The target is a DUF3379 domain-containing protein from Lachnospiraceae, and the sequence used here may be just one domain of it. The binding site combines helical surfaces with an adjoining loop and the end of the chain. The binder is a nanobody (VHH) of 123 residues, numbered sequentially rather than by an antibody scheme. All structures and binding effects described here are computed, not measured.

Target sequence: MEETYVITTDGIMKKDEASGSVVREISTKEELEDLIERIPYIQTLQAPNSKFRKERYQMALDECDDIEWVKIIKSVYLRMKEKRYDEFEVEYADRAKAFLYKEIAIRFEIPFGEVEEFLNKTIQKGLKEF

Starting nanobody: QVQLVETGGGLVQAGGSLRLSCVASGGTLIINIMGWFRQAPGKERDFVAGINIDEGDTYYQDSVKGRFTISRDNAKNTVYLQMNSLKPEDTAVYYCKALVSYDRNAKSIRPVWGRGTLVTVSS

Predicted starting complex, target first:
Amino acid sequence: MEETYVITTDGIMKKDEASGSVVREISTKEELEDLIERIPYIQTLQAPNSKFRKERYQMALDECDDIEWVKIIKSVYLRMKEKRYDEFEVEYADRAKAFLYKEIAIRFEIPFGEVEEFLNKTIQKGLKEF
Amino acid sequence: QVQLVETGGGLVQAGGSLRLSCVASGGTLIINIMGWFRQAPGKERDFVAGINIDEGDTYYQDSVKGRFTISRDNAKNTVYLQMNSLKPEDTAVYYCKALVSYDRNAKSIRPVWGRGTLVTVSS
């Protein structure tokens, strides 16, 4: 595919359809493959309370960076697993997924709705070889 | 800089139990994941179990699932492998492994291995 996709403040879209502030082009497949291998080892975001945590999540989203999106997603996952999350955290995780999973969907040519299962399987396979 | 020391190996009869310990010491590096590998005579070193230090998620080789349990004590920088319902085919040298990094984004990861501890399961 020769179409270029960009990250904007409103989401990922084709470059020739972008009408807002363009931040960057989406990551290459090779960059995403490297990221996926690192996902298990990227540490979660730490915050002393919900107010500071919300600020940290917003700052991470503003970076428009793959690693920062992973941190939000993993942080919310862990807190949901421990039943300690606040409702706002789900919203931030969904926003991070909307960016990261879209990049993966585009580059790996899989439906957006199948990205999470693909990631879980790929990560589990890699962990048995760590 | 980081060193891993395994203890708890020994001789046990089939059906028995052992608990292995791996203590990490001597460094300021971030320990991302720790786990156990084993090497039976004449075989390649095989993954047994692993645990993510930050998140606590655990991973097991299918052949040990339900019989072995990996756990951690982060205050002591220690990982344990509880081995139950041992079989002669579990006989091997068990090695502790850690992946360590200089940063929280895991941009540079390197392995550290322990010296191993022998587990012998007699029939």
């Amino acid at each position: 595919m020769e179409e270029t996709y960009v990250i904007t403040t409103d989401g990922i879209m084709k470059k020739d359809e972008a009408s807002g502030s363009v931040v960057r082009e989406i990551s290459t497949k090779e960059e995403l493959e490297d990221l996926i291998e690192r996902i298990p080892y990227i540490q979660t975001l730490q915050a002393p309370n919900s107010k500071f945590r919300k600020e940290r999540y917003q700052m991470a989203l503003d970076e428009c960076d793959d690693i920062e999106w992973v941190k939000i997603i993993k942080s919310v996952y862990l807190r949901m697993k421990e039943k300690r999350y606040d409702e706002f955290e789900v919203e931030y995780a969904d926003r991070a997924k909307a960016f990261l999973y879209k990049e993966i969907a585009i580059r790996f040519e899989i439906p957006f709705g199948e990205v999470e299962e693909f990631l879980n399987k790929t990560i589990q396979k890699g962990l048995k070889e760590f | 800089q980081v060193q891993l020391v395994e203890t708890g190996g020994g001789l046990v009869q089939a059906g028995g139990s052992l608990r292995l310990s791996c203590v990490a010491s001597g460094g300021t590096l971030i320990i991302n994941i720790m786990g156990w590998f084993r090497q039976a005579p004449g075989k390649e070193r095989d993954f047994v179990a692993g645990i993510n230090i930050d998140e606590g998620d655990t991973y097991y080789q299918d052949s040990v699932k339900g019989r072995f349990t990996i756990s951690r004590d982060n205050a002591k920088n220690t990982v344990y492998l509880q081995m139950n319902s041992l079989k002669p085919e579990d006989t091997a040298v068990y090695y502790c492994k850690a992946l360590v990094s200089y940063d929280r984004n895991a941009k540079s990861i390197r392995p550290v291995w322990g010296r191993g501890t022998l587990v012998t399961v007699s029939s």

On the target, the site includes Pro40 and Tyr41, the loop from Ile42 to Gln46, a helical stretch bearing Lys71, Lys74 and Lys81, and the region from Gln124 to the terminal Phe130. Each variant is made from, and compared with, the best design so far, called the reference. Replacements are always in the binder.

## Variant 1: Lys97Val

Lys97Val, in CDR3, is predicted to bind more weakly than the starting design. The lysine lies against the target's Phe130 and donates a hydrogen bond to its backbone. Valine is shorter and has no side-chain donor, which may explain the loss, although the variant cannot be placed on the target with confidence.

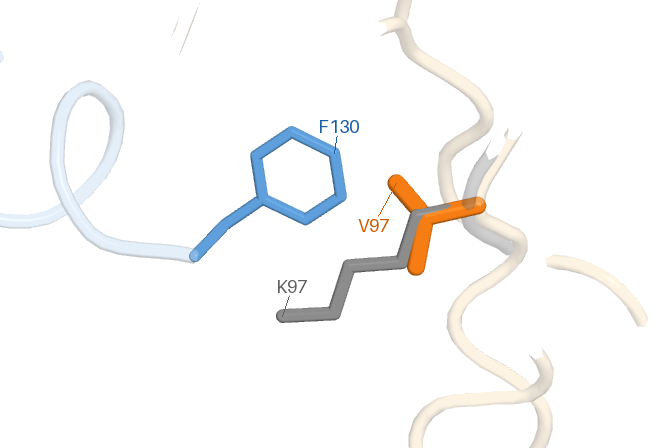
Lys97Val is overlaid on the reference pose beside the target's Phe130, with the old side chain gray, the new one orange and target residues blue. Throughout, dashed lines are the polar contacts of just the one model drawn; the discussion ignores those that don't recur across predictions.

## Variant 2: Asn105Met

For Asn105Met, also in CDR3, the predicted effect is strongly negative. The asparagine rests on the target's Ile67 and hydrogen-bonds to Lys71. Methionine is longer and a poor partner for a lysine's amine, so both size and polarity may count against it. Its own contacts are uncertain, because the modelled complex is unreliable.

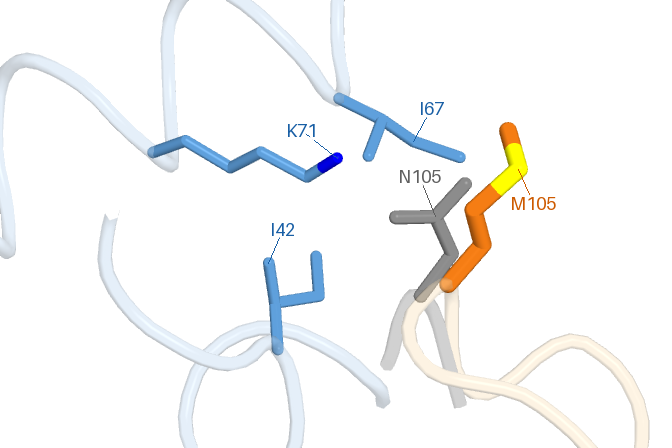
Asn105Met is shown with the target's Ile42, Ile67 and Lys71.

## Variant 3: Tyr59Gln

The CDR2 replacement Tyr59Gln is predicted to bind worse. Tyrosine covers the target's Gln124 and Leu127, whereas the glutamine variant has no dependable binding geometry. A polar amide is plausibly a poorer cover for leucine than a ring is.

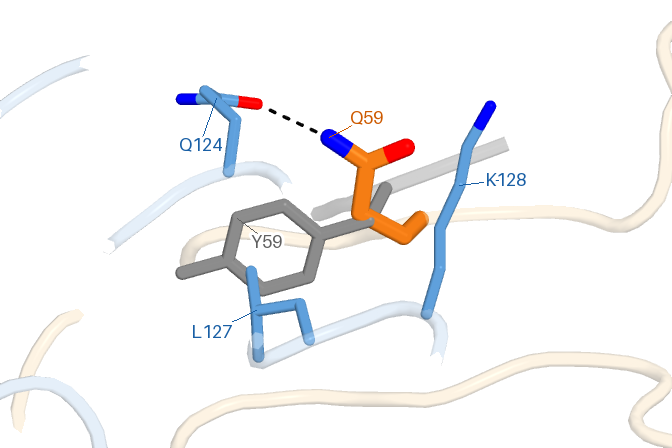
Tyr59Gln is shown with the target's Gln124, Leu127 and Lys128.

## Variant 4: Asn52Leu

With Asn52Leu in CDR2, the nanobody is predicted to bind much more tightly. Asparagine makes a hydrogen bond to the backbone of the target's Pro40. Leucine gives that up and nestles against Pro40, Tyr41 and Leu127. These residues offer a largely nonpolar surface, and burying it appears to be worth more than the hydrogen bond. Leu52 is carried forward, and this variant becomes the reference.

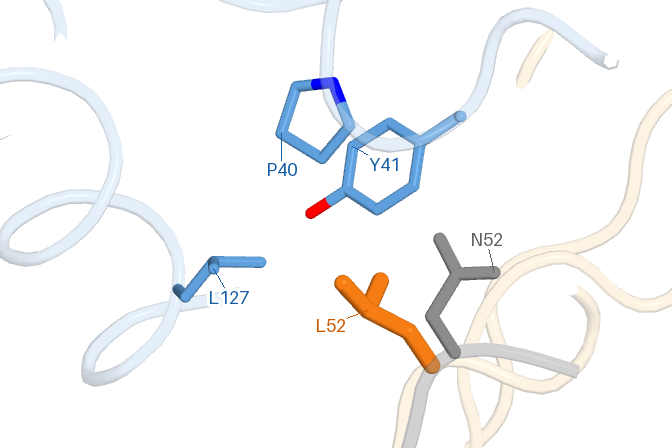
Asn52Leu is shown with the target's Pro40, Tyr41 and Leu127.

## Variant 5: Gly50Ala

Gly50Ala, in CDR2, leaves predicted binding essentially unchanged. Glycine only grazes the target's Phe130, while alanine's methyl group makes fuller contact with it. There seems to be room for the methyl, but the added contact brings no clear benefit, and the reference keeps Gly50.

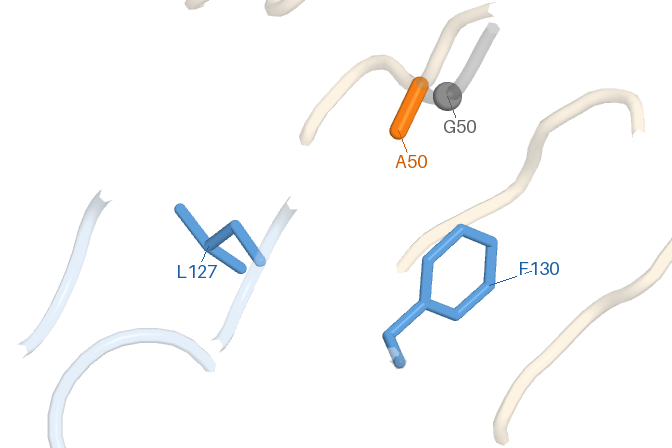
Gly50Ala is shown with the target's Leu127 and Phe130.

## Variant 6: Gly35Asn

In CDR1, Gly35Asn is predicted to bind far worse. Glycine lies at the fringe of the target's Phe130, and asparagine merely brushes Phe130 and Leu127. The larger changes occur nearby: the binder's Ile33 and Phe47 lose Phe130, and Leu52 loses Tyr41. New contacts from the binder's Glu55 to Tyr77 and Ala106 to Ile42 do not compensate. Glycine probably leaves space that lets Phe130 settle among its nonpolar neighbours.

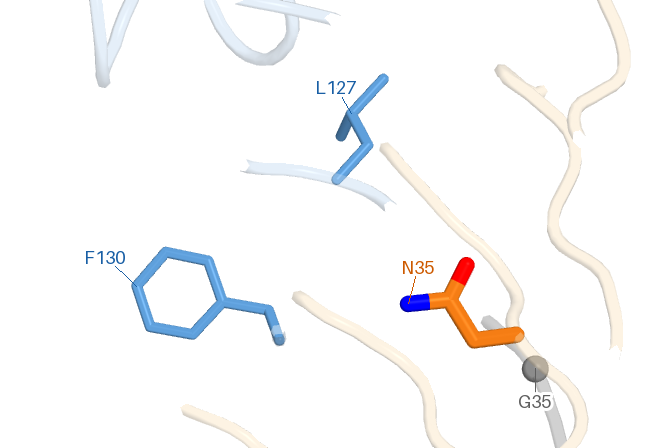
Gly35Asn is shown with the target's Leu127 and Phe130.

## Variant 7: Met34Arg

Met34Arg, next door in CDR1, has a large negative predicted effect. Neither side chain has much contact with the target. Yet the binder's Asn32 loses both its packing against Tyr41 and its hydrogen bond to that residue's backbone, and Leu52 also loses Tyr41, while Ile31 gains a contact with it. This methionine normally points into a nanobody's core, so a charge here may distort the loop that holds Tyr41.

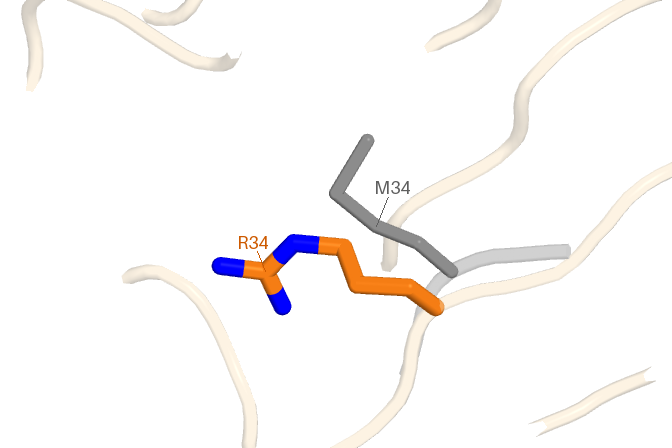
Met34Arg is shown with no target residue close enough to be drawn.

## Variant 8: Gly35Tyr

Gly35Tyr is predicted to bind much more weakly. It puts a large ring where glycine only skirts the target's Phe130, and no trustworthy arrangement of the complex emerges. As with asparagine, crowding is the likely cause: neither an amide nor an aromatic side chain seems to fit.

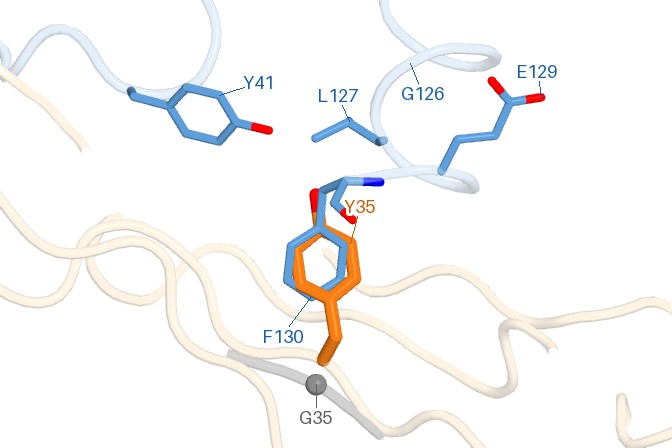
Gly35Tyr is overlaid on the reference pose with the target's Tyr41, Gly126, Leu127, Glu129 and Phe130.

## Variant 9: Asn105His

The predicted effect of Asn105His is negative. Histidine retains asparagine's contact with the target's Ile67 and its hydrogen bond to Lys71. It also leans against Lys71 and hydrogen-bonds to Arg38 through its own backbone. However, the binder's neighbouring Arg104 loses its hydrogen bond to the backbone of Thr44. Taken with the methionine result, this suggests that polarity helps here but extra bulk disturbs CDR3.

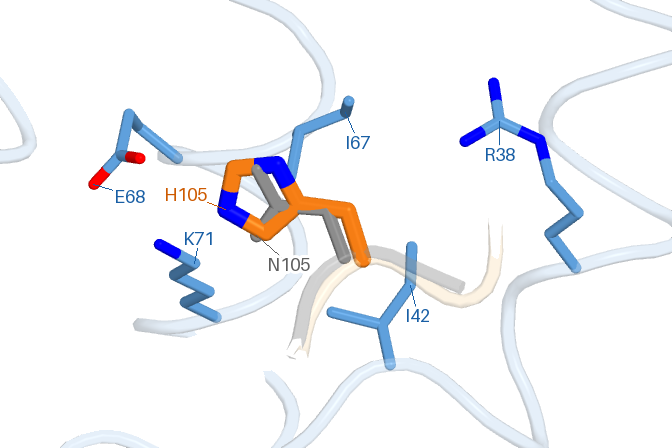
Asn105His is shown with the target's Arg38, Ile42, Ile67, Glu68 and Lys71.

## Variant 10: Lys97Leu

A nanobody carrying Lys97Leu is predicted to bind far worse. Leucine still contacts the target's Phe130 but cannot make lysine's hydrogen bond to its backbone. The binder's Ile33 and Phe47 lose Phe130, and Leu52 loses Tyr41, while Glu55 and Asp57 pick up Tyr77 and Ala106 picks up Ile42. The lysine's amine may therefore hold the end of the target chain in position for the surrounding packing.

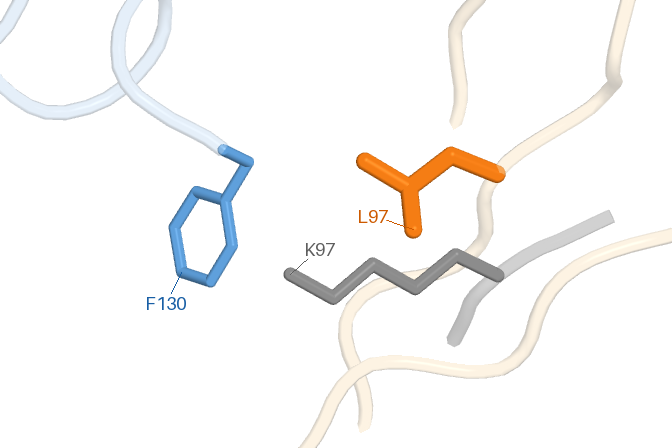
Lys97Leu is shown with the target's Phe130.

## Variant 11: Tyr59Met

Tyr59Met is predicted to bind about as well as the reference. Methionine drops tyrosine's contact with the target's Gln124 but keeps the one with Leu127. Since glutamine does worse at this position, what seems to matter is nonpolar cover for Leu127, with or without a ring. Tyr59 stays in the reference.

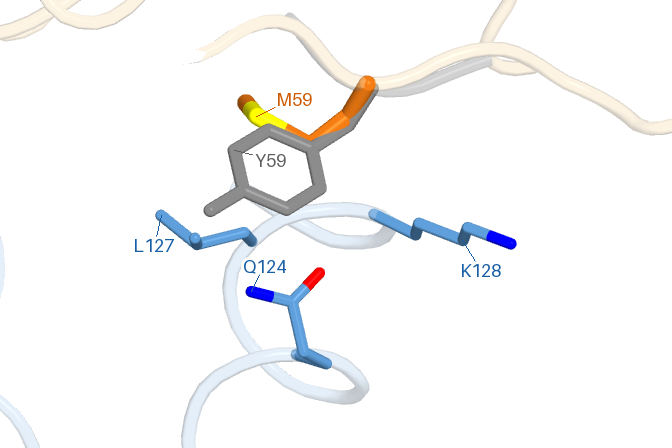
Tyr59Met is shown with the target's Gln124, Leu127 and Lys128.

## Variant 12: Leu99Ile

Leu99Ile, in CDR3, is predicted to bind more weakly. Both isomers contact the target's Tyr41 and Phe130, so their direct partners do not explain the difference. Elsewhere, the binder's Leu52 loses Tyr41 and Asp57 gains a contact with Tyr77. Isoleucine branches closer to the backbone, which may shift the packing around Tyr41.

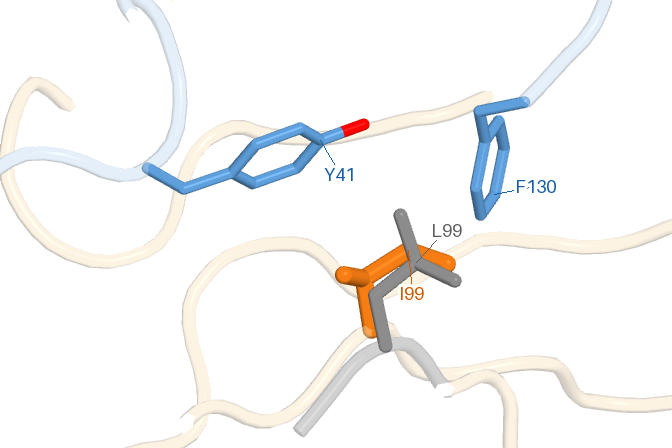
Leu99Ile is shown with the target's Tyr41 and Phe130.

## Variant 13: Ala106Trp

For Ala106Trp in CDR3, the predicted effect is large and negative. In the reference, alanine fits against the target's Arg38 and Tyr41. Tryptophan contacts Tyr41 and Ile42 and hydrogen-bonds to the backbone of Tyr41. But the binder's Arg104 loses its packing and its backbone-to-backbone hydrogen bond with Gln43, and Leu52 loses Tyr41, while Glu55 gains Tyr77. The bulky ring apparently wins its contacts by displacing more useful ones.

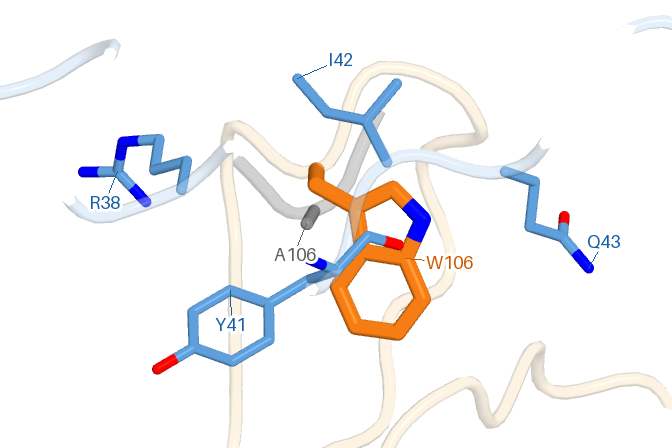
Ala106Trp is shown with the target's Arg38, Tyr41, Ile42 and Gln43.

## Variant 14: Lys97Phe

Lys97Phe is predicted to bind much worse. An aromatic ring might seem a natural partner for the target's Phe130, but the model finds no convincing way to dock this variant. Like valine and leucine, phenylalanine lacks the amine that bonds to the backbone of Phe130. Losses across such different shapes point to that missing group as the common cause.

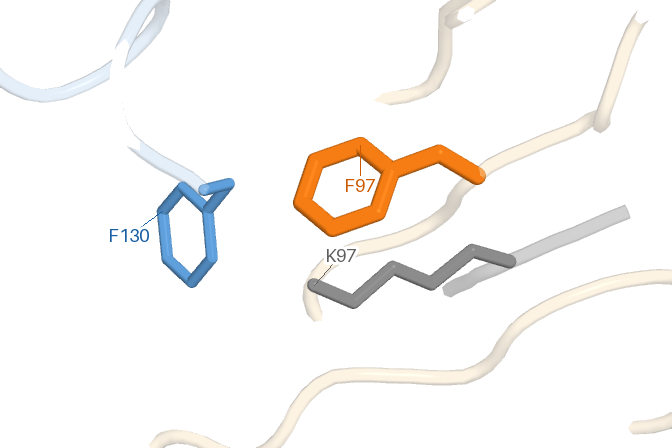
Lys97Phe is shown with the target's Phe130.

## Variant 15: Asp54Glu

Asp54Glu, in CDR2, is predicted to bind much more tightly. Aspartate hydrogen-bonds to the target's Thr44 in the starting design, but in the Leu52 reference it hardly reaches Gln43 or Thr44. Glutamate lies against both and hydrogen-bonds to the backbone and side chain of Thr44. The charge is unchanged, so the gain probably comes from the reach of an extra methylene group. Glu54 joins Leu52 in the new reference.

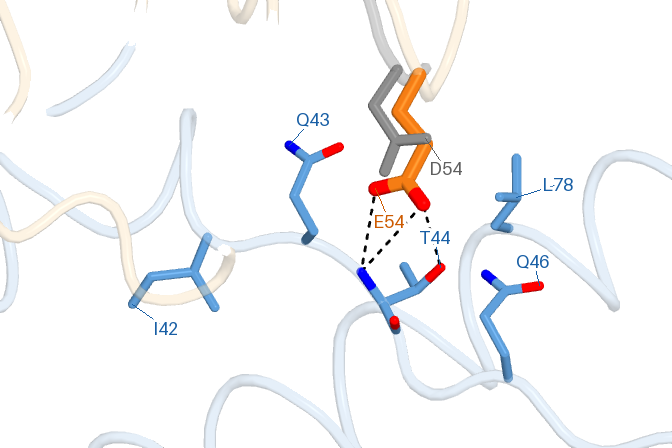
Asp54Glu is shown with the target's Ile42, Gln43, Thr44, Gln46 and Leu78.

## Variant 16: Glu55Asp

Glu55Asp, also in CDR2, makes no appreciable difference to predicted binding. Glutamate forms a salt bridge with the target's Lys74, rests on Leu78 and hydrogen-bonds to Lys81 through its own backbone. The shorter aspartate keeps only the backbone bond. The lost contacts seem to contribute little, perhaps because water competes for an exposed salt bridge. The reference retains Glu55.

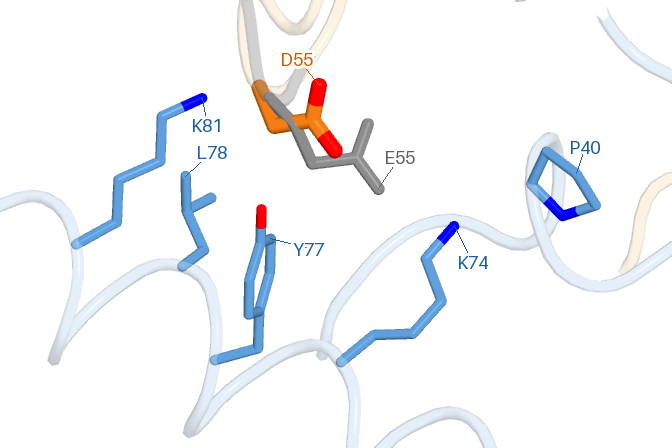
Glu55Asp is shown with the target's Pro40, Lys74, Tyr77, Leu78 and Lys81.

## The final design and the target's preferences

The best design overall is Asn52Leu + Asp54Glu. It is predicted to bind far better than the starting nanobody, and its interface is modelled with confidence.

Final nanobody: QVQLVETGGGLVQAGGSLRLSCVASGGTLIINIMGWFRQAPGKERDFVAGILIEEGDTYYQDSVKGRFTISRDNAKNTVYLQMNSLKPEDTAVYYCKALVSYDRNAKSIRPVWGRGTLVTVSS

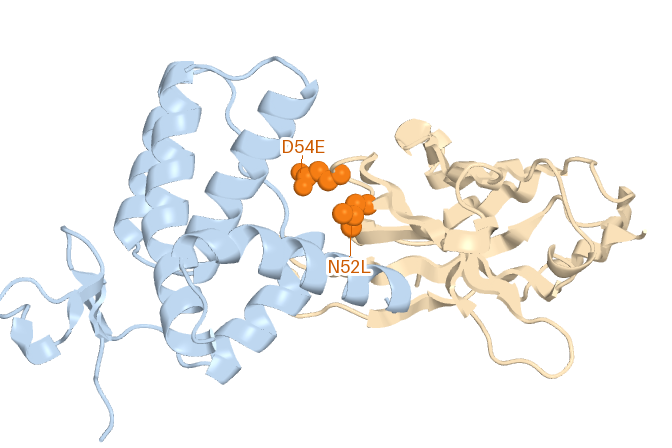
The final complex is shown with the target pale blue, the binder pale orange and the side chains that differ from the start as orange spheres.

The predictions favor a binder that encloses the target's Tyr41 and Phe130 in closely fitted, mostly nonpolar side chains. The binder's Ile33 and Leu99 touch both rings, Phe37 and Phe47 add to the surface around Phe130, and Leu52 bridges Pro40, Tyr41 and Leu127. Leucine is preferred over asparagine at position 52 and over isoleucine at 99. Position 59 needs nonpolar cover for Leu127, from either tyrosine or methionine.

Among polar contacts, the predictions favor Lys97 for the backbone of the target's Phe130, Glu54 for its reach to Thr44, and the compact Asn105 for Lys71. The binder's Asn32 and Arg104 hydrogen-bond to the target backbone at Tyr41, Gln43 and Thr44. Neither is replaced directly, but losses of these bonds accompany weaker predicted binding. Position 55 accepts either acidic residue.

Small residues also matter: the predictions favor glycine at binder position 35, alanine at 106, and either at 50. They argue against bulk at 35, 105 and 106, arginine at 34, glutamine at 59 and a nonpolar side chain at 97. Above all, they disfavor new contacts gained at the cost of the fit around the target's Tyr41 and Phe130.